Mutations in a nanobody designed against a Trebonia NifU family protein

The target was a NifU family protein from Trebonia, possibly a single domain of it. Its binding site combined helical surfaces with an adjoining loop. All structures and binding changes described here were computational predictions rather than experimental observations.

Target sequence: MQDIASMLAADGYNLAVEELGHRVALTVSPGPEACEDCLVPKDVFRGIAAHQLGIEGDLIDITYPADLPGYQGSTH

Starting nanobody sequence: QVKLQESGGGLVQPGESLTLSCAVSVRISSAQAIGWYRQAPGKQREMVASIFRRGGILYLDSVKGRFTVSRDNTKNTVKLQMNSLKPEDTAIYYCNAVLTSGGDSGQYWGQGTQVTVSS

Predicted starting complex, target first:
């Protein structure tokens, strides 16, 4: 997960990882320098994360900035 | 229409090197991700190496230190240098681009190029 966190940081995003039994929750939140249209679609990110974690993608819950309450940025 | 065309695959012996190249018919400078996936017979397609918008790079753990991905935004090409090839690297290698601009947004794939490493 450190490599993914470093890749996201280059685009201005923070990654939070929470292990919940057999599931993993990944939260991508914007930092001050977030690149509004840099993020790949969730399905692409899920595939990358699943392979890096060695678990089924269905066990990964992903929160993107547009999912967060009060998000004002562009997602395009 | 967006087109990705791979080249450079072939048959090699273990320990040898190959360079794959992908020509993309549109500008890649703003791509959210661009790189290479592979699929061996009976296995799921897996990411080998990808370059993200601001230059972050991810590699499949088993290829780190042996493979290097790079892109040339002027020529709209992405390359995969594969050194110290092993039989387990045998697969069809696919160029992949995730584009966001205009009518071209979406995930795109090439037709694939075969890499075979035989002892």
């Amino acid at each position: 997960m450190q490599d993914i966190a470093s890749m996201l940081a280059a685009d201005g995003y923070n990654l939070a990882v929470e292990e919940l039994g057999h599931r993993v929750a990944l939260t991508v939140s914007p930092g001050p320098e977030a690149c509004e249209d840099c993020l790949v679609p969730k399905d692409v990110f899920r595939g990358i994360a699943a392979h890096q974690l060695g678990i089924e993608g269905d066990l990964i819950d992903i929160t993107y900035p547009a999912d967060l309450p009060g998000y004002q940025g562009s997602t395009h | 229409q967006v087109k990705l065309q791979e080249s450079g695959g072939g048959l090699v012996q273990p320990g040898e090197s190959l360079t794959l190249s992908c020509a993309v018919s549109v500008r890649i400078s703003s791509a959210q991700a661009i790189g290479w996936y592979r699929q061996a017979p009976g296995k799921q397609r897996e990411m080998v190496a990808s370059i993200f918008r601001r230059g972050g790079i991810l590699y499949l753990d088993s290829v780190k230190g042996r493979f290097t991905v790079s892109r040339d935004n002027t020529k709209n090409t992405v390359k995969l240098q594969m050194n110290s090839l092993k039989p387990e690297d045998t697969a069809i290698y696919y160029c992949n681009a995730v584009l966001t601009s205009g009518g071209d947004s979406g995930q795109y794939w090439g037709q694939g190029t075969q890499v075979t490493v035989s002892s």

Residues were numbered sequentially along each chain, not by an antibody scheme. Initially, binder Q32 in CDR1 hydrogen-bonded to the target's loop backbone. In CDR2, F52 and L58 lay against the helices, while R53 and R54 reached target D37 and D11, respectively. V98 in CDR3 touched target P41 and V44. Each round mutated the baseline, the best design up to that point.

Round 1 introduced A33M in CDR1, and the predicted hold on the target tightened. Alanine had only grazed target V40, whereas methionine reached both V40 and V44. The longer nonpolar chain probably covered this hydrophobic patch better. A33M entered the baseline.

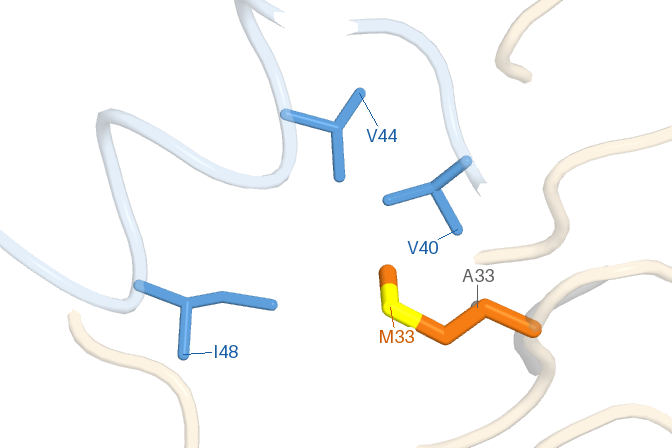
A33M beside target V40, V44 and I48, with the old side chain gray, the new one orange and target residues blue. The close-ups each come from a single predicted structure, whose polar contacts are dashed; the text follows the consensus of the predictions, so the two can differ.

With R53M, R54G and V98I in round 2, the nanobody was predicted to bind less readily. M53 lost the hydrogen bond to the target D37 backbone, and G54 kept only a backbone hydrogen bond to D11, giving up A10, C35 and E33. I98 added contact with target V40, but the arginine losses plausibly outweighed it. The baseline stood.

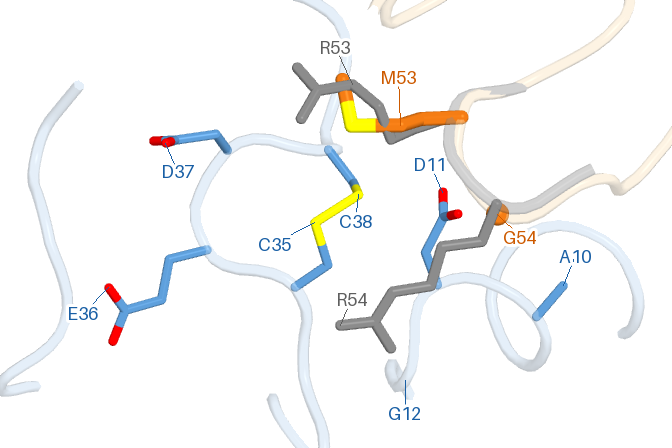
R54G and R53M near target D11, C35, D37 and C38.

Against the baseline, the round 3 variant, A31S, I34T and V98I, was predicted to be the stronger binder. CDR1 positions 31 and 34 had no stable target contact before or after. Isoleucine, one carbon larger than valine, extended position 98 from target P41 to V40 and V44. This was the likeliest benefit, although it was not isolated. All three mutations were kept.

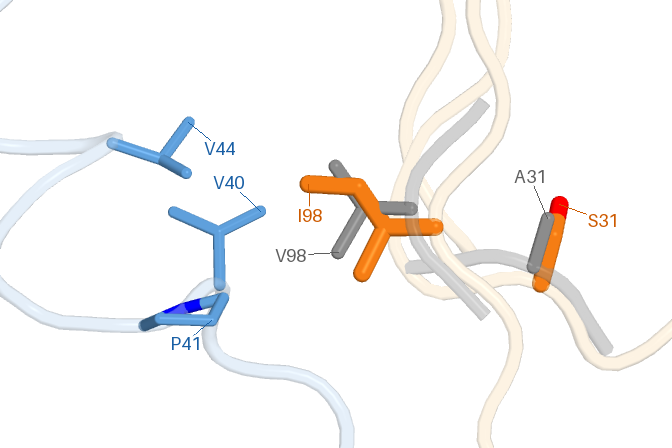
V98I and A31S, shown with target V40, P41 and V44.

Once G56N was introduced into CDR2 in round 4, the modelled interaction weakened. Glycine had scarcely reached the target, while asparagine touched A10 and hydrogen-bonded to D11 and the M7 backbone. However, binder Q32 lost packing against target C38 and L39, and R54 against A10. The new bonds may have come at the cost of the surrounding fit, and G56 was retained.

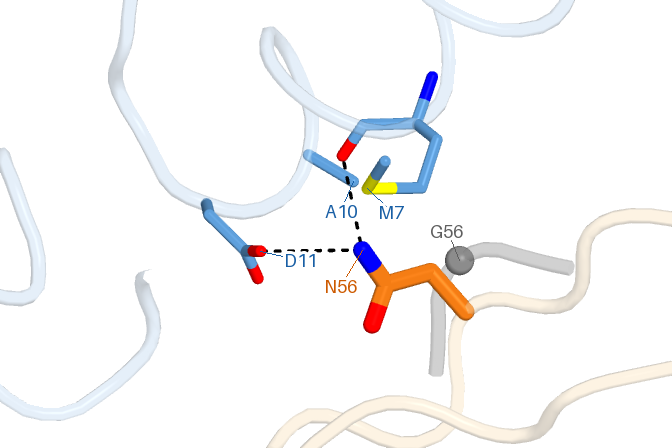
G56N beside target M7, A10 and D11.

Round 5 combined L58I and Y59I in CDR2, and predicted binding was tighter. I58 added target M7 to leucine's contacts with D3 and I4, while position 59 remained without a steady contact. Elsewhere, binder M47 and F52 gained target I48 and R53 gained C35, although E46 lost packing against H51. The interface appeared to settle more closely, and both mutations were adopted without their effects being separated.

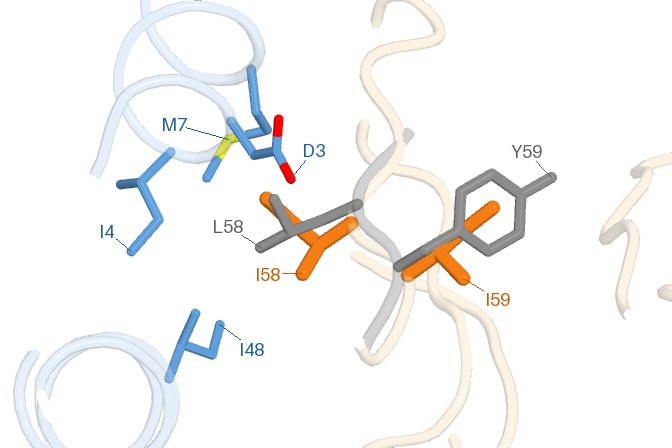
L58I and Y59I, shown with target D3, I4, M7 and I48.

Carrying R53N and I58V in round 6, the nanobody was expected to bind less readily. Neutral N53 lost arginine's salt bridge to target D37 and its contact with C35, and the smaller V58 no longer reached D3. Either shortening could have contributed, and neither was kept.

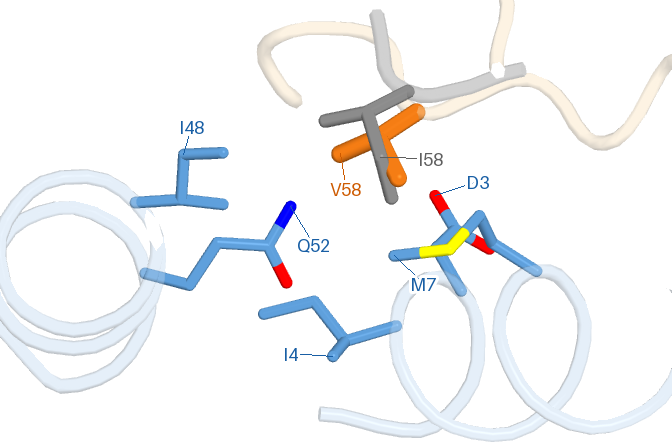
I58V near target D3, I4 and M7.

The round 7 variant, F52W, R53V and I58V, was predicted to be a much weaker binder than the baseline. No reliable bound arrangement emerged, so its contacts could not be read. The mutations had enlarged the ring facing target M7, V40 and I48, removed the charge facing D37 and shortened position 58. All were discarded.

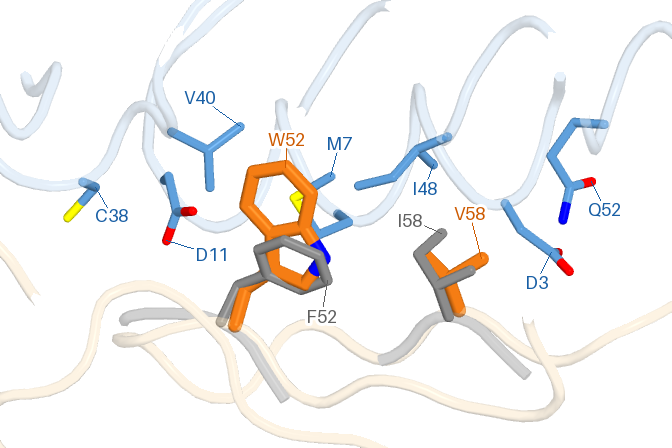
F52W and I58V, shown with target D3, M7, V40 and I48.

When R53L was introduced alone in round 8, the computed interaction weakened sharply. Leucine kept target C38 but lost C35 and the D37 salt bridge. Binder R54 also lost its contacts with target D11, and M33 lost V40, suggesting that R53 helped position the wider interface. The baseline was unchanged.

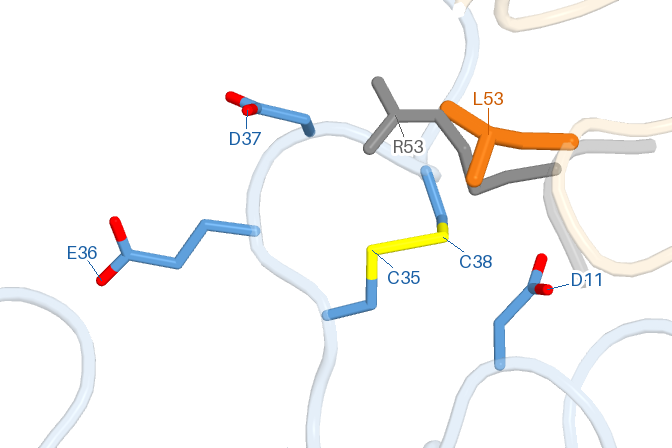
R53L beside target C35, D37 and C38.

Round 9 made R54K, I58Y and T100E, and the predicted hold became far looser. The complex could not be modelled with confidence. Lysine lacked the broad hydrogen-bonding head of R54, tyrosine added bulk near target I4 and M7, and E100 in CDR3 placed a negative charge where threonine had brushed acidic target D37. Any of these might have mattered, and none was retained.

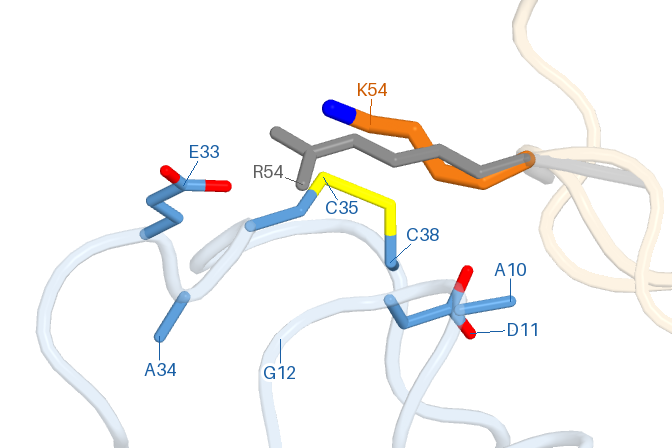
R54K near target A10, D11, E33 and C35.

With R53K alone in round 10, the nanobody was predicted to bind much less readily. Despite its positive charge, lysine touched only target C38, losing C35 and the D37 salt bridge. Arginine's longer reach and flat guanidinium group probably suited this loop better, and it stayed.

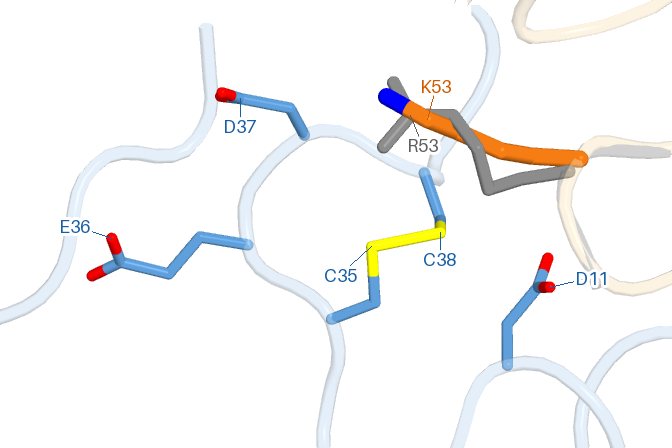
R53K beside target C35, D37 and C38.

Relative to the baseline, the R53Y and I58K variant of round 11 was a far weaker binder in prediction. Its placement on the target was uncertain. Tyrosine could not replace the salt bridge to target D37, and lysine, although near acidic D3, brought charge to nonpolar I4 and M7. Both were plausible costs, and the pair was dropped.

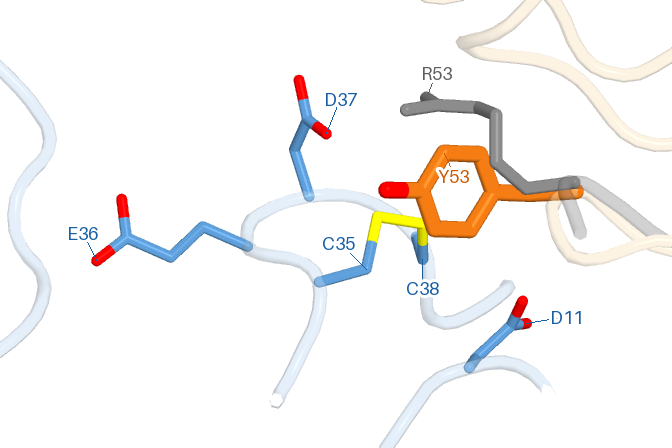
R53Y laid onto the earlier design's pose, near target C35, D37 and C38.

After I98F was introduced in round 12, the modelled interaction weakened. Phenylalanine kept target P41 and V44 but lost V40. A flat ring apparently fitted this patch less well than branched isoleucine, which was retained.

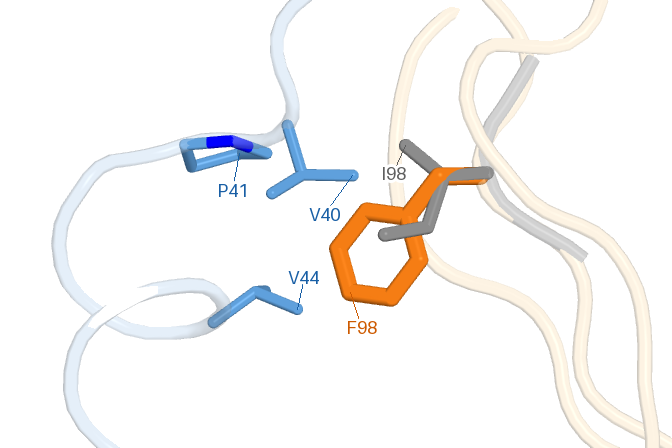
I98F beside target V40, P41 and V44.

Round 13 tested R54N, and the predicted hold loosened greatly. Arginine had lain along target A10, D11 and C35 and hydrogen-bonded to the E33 backbone. The variant gave no dependable complex, but asparagine was probably too short to span helix and loop in this way. R54 stayed.

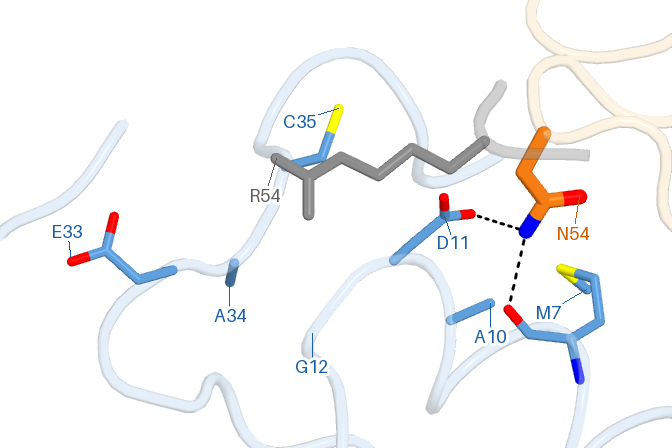
R54N near target A10, D11, E33 and C35.

Bearing F52W alone in round 14, the nanobody was expected to bind far less readily. Tryptophan touched the same target residues as phenylalanine, M7, V40 and I48. However, binder M33 lost target V40 and V44, and I58 lost D3, suggesting that the larger ring displaced neighbouring contacts. The mutation was not kept.

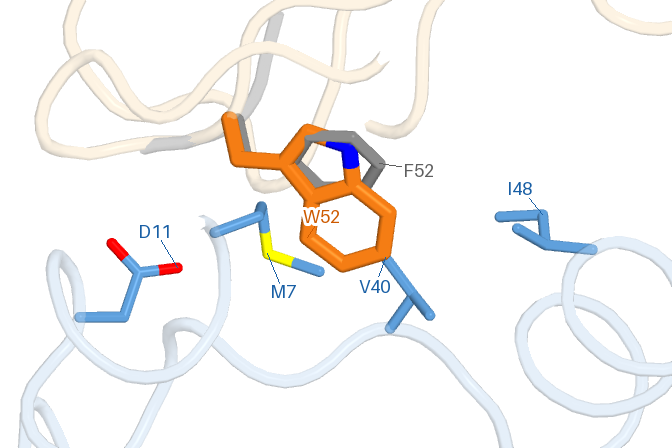
F52W beside target M7, V40 and I48.

In round 15, the R54Y and I98M variant was predicted to be much weaker than the baseline. No trustworthy binding geometry was obtained. The pair removed both the arginine reaching target E33 and the branched side chain covering V40, P41 and V44. Their separate effects were unresolved, and the baseline stood.

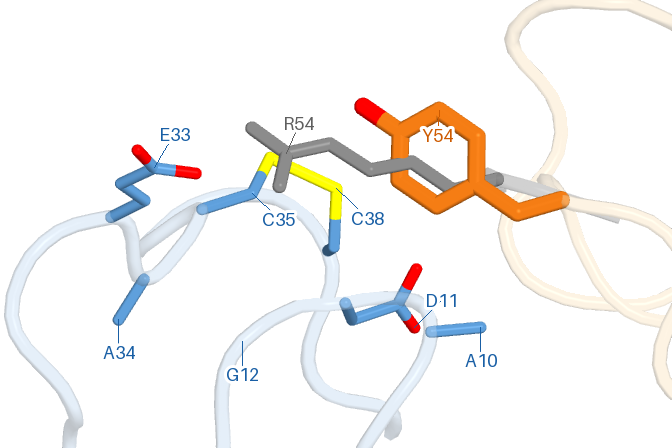
R54Y near target A10, D11, E33 and C35.

Once Q32M and I58Y were introduced in round 16, the computed interaction weakened greatly. The model again failed to place the nanobody confidently. Methionine lacked the amide with which Q32 bonded to the backbone of target D37 and L39, and tyrosine may have crowded I4 and M7. Neither mutation was adopted.

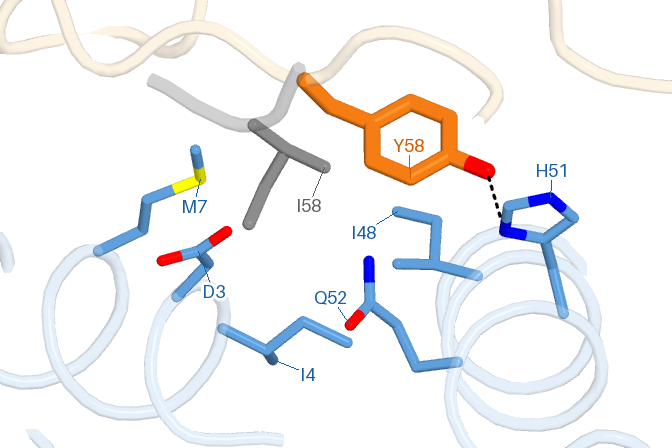
I58Y near target D3, I4 and M7.

Round 17 paired R53K with I98V, and predicted binding was looser. Here lysine did bridge to target D37, though it still missed C35. V98 and binder M33 both lost target V40, and Q32 lost its hydrogen bond to the L39 backbone. The surviving salt bridge might explain why the penalty was milder than for R53K alone, but the contacts did not show why it survived. The baseline was retained.

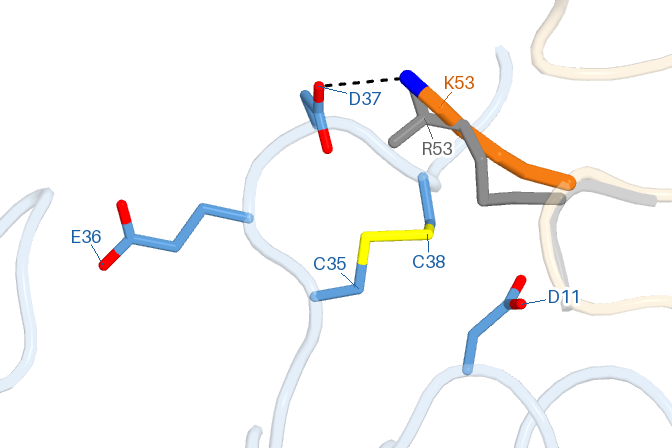
R53K shown with target C35, D37 and C38.

The best design was therefore that of round 5, carrying A31S, A33M, I34T, L58I, Y59I and V98I. Its interface was modelled with confidence, and it was predicted to bind far better than the starting nanobody.

Final nanobody sequence: QVKLQESGGGLVQPGESLTLSCAVSVRISSSQMTGWYRQAPGKQREMVASIFRRGGIIILDSVKGRFTVSRDNTKNTVKLQMNSLKPEDTAIYYCNAILTSGGDSGQYWGQGTQVTVSS

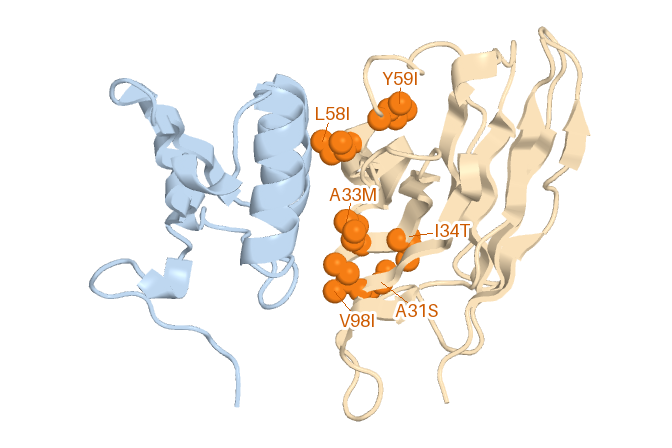
The final complex, with the target pale blue, the binder pale orange and side chains differing from the start as orange spheres.

Overall, the predictions favored closely fitted nonpolar side chains against the target's hydrophobic surface: binder M33 on V40 and V44, F52 on M7, V40 and I48, I58 on I4 and M7, and I98 on V40, P41 and V44. Along the loop they favored long polar side chains, with R53 pairing with target D37 and R54 spanning from D11 to the E33 backbone. Q32 bonded to the same loop, and framework E46 and K64 met target H51 and D3, although none of these three was tested alone.

The predictions disfavored replacing either arginine, including lysine at position 53, as well as tryptophan at 52, phenylalanine at 98 and asparagine at 56. Tyrosine, lysine and valine at 58 also fared poorly, but only in combinations. Added bulk or hydrogen bonds were best avoided wherever they came at the expense of existing contacts.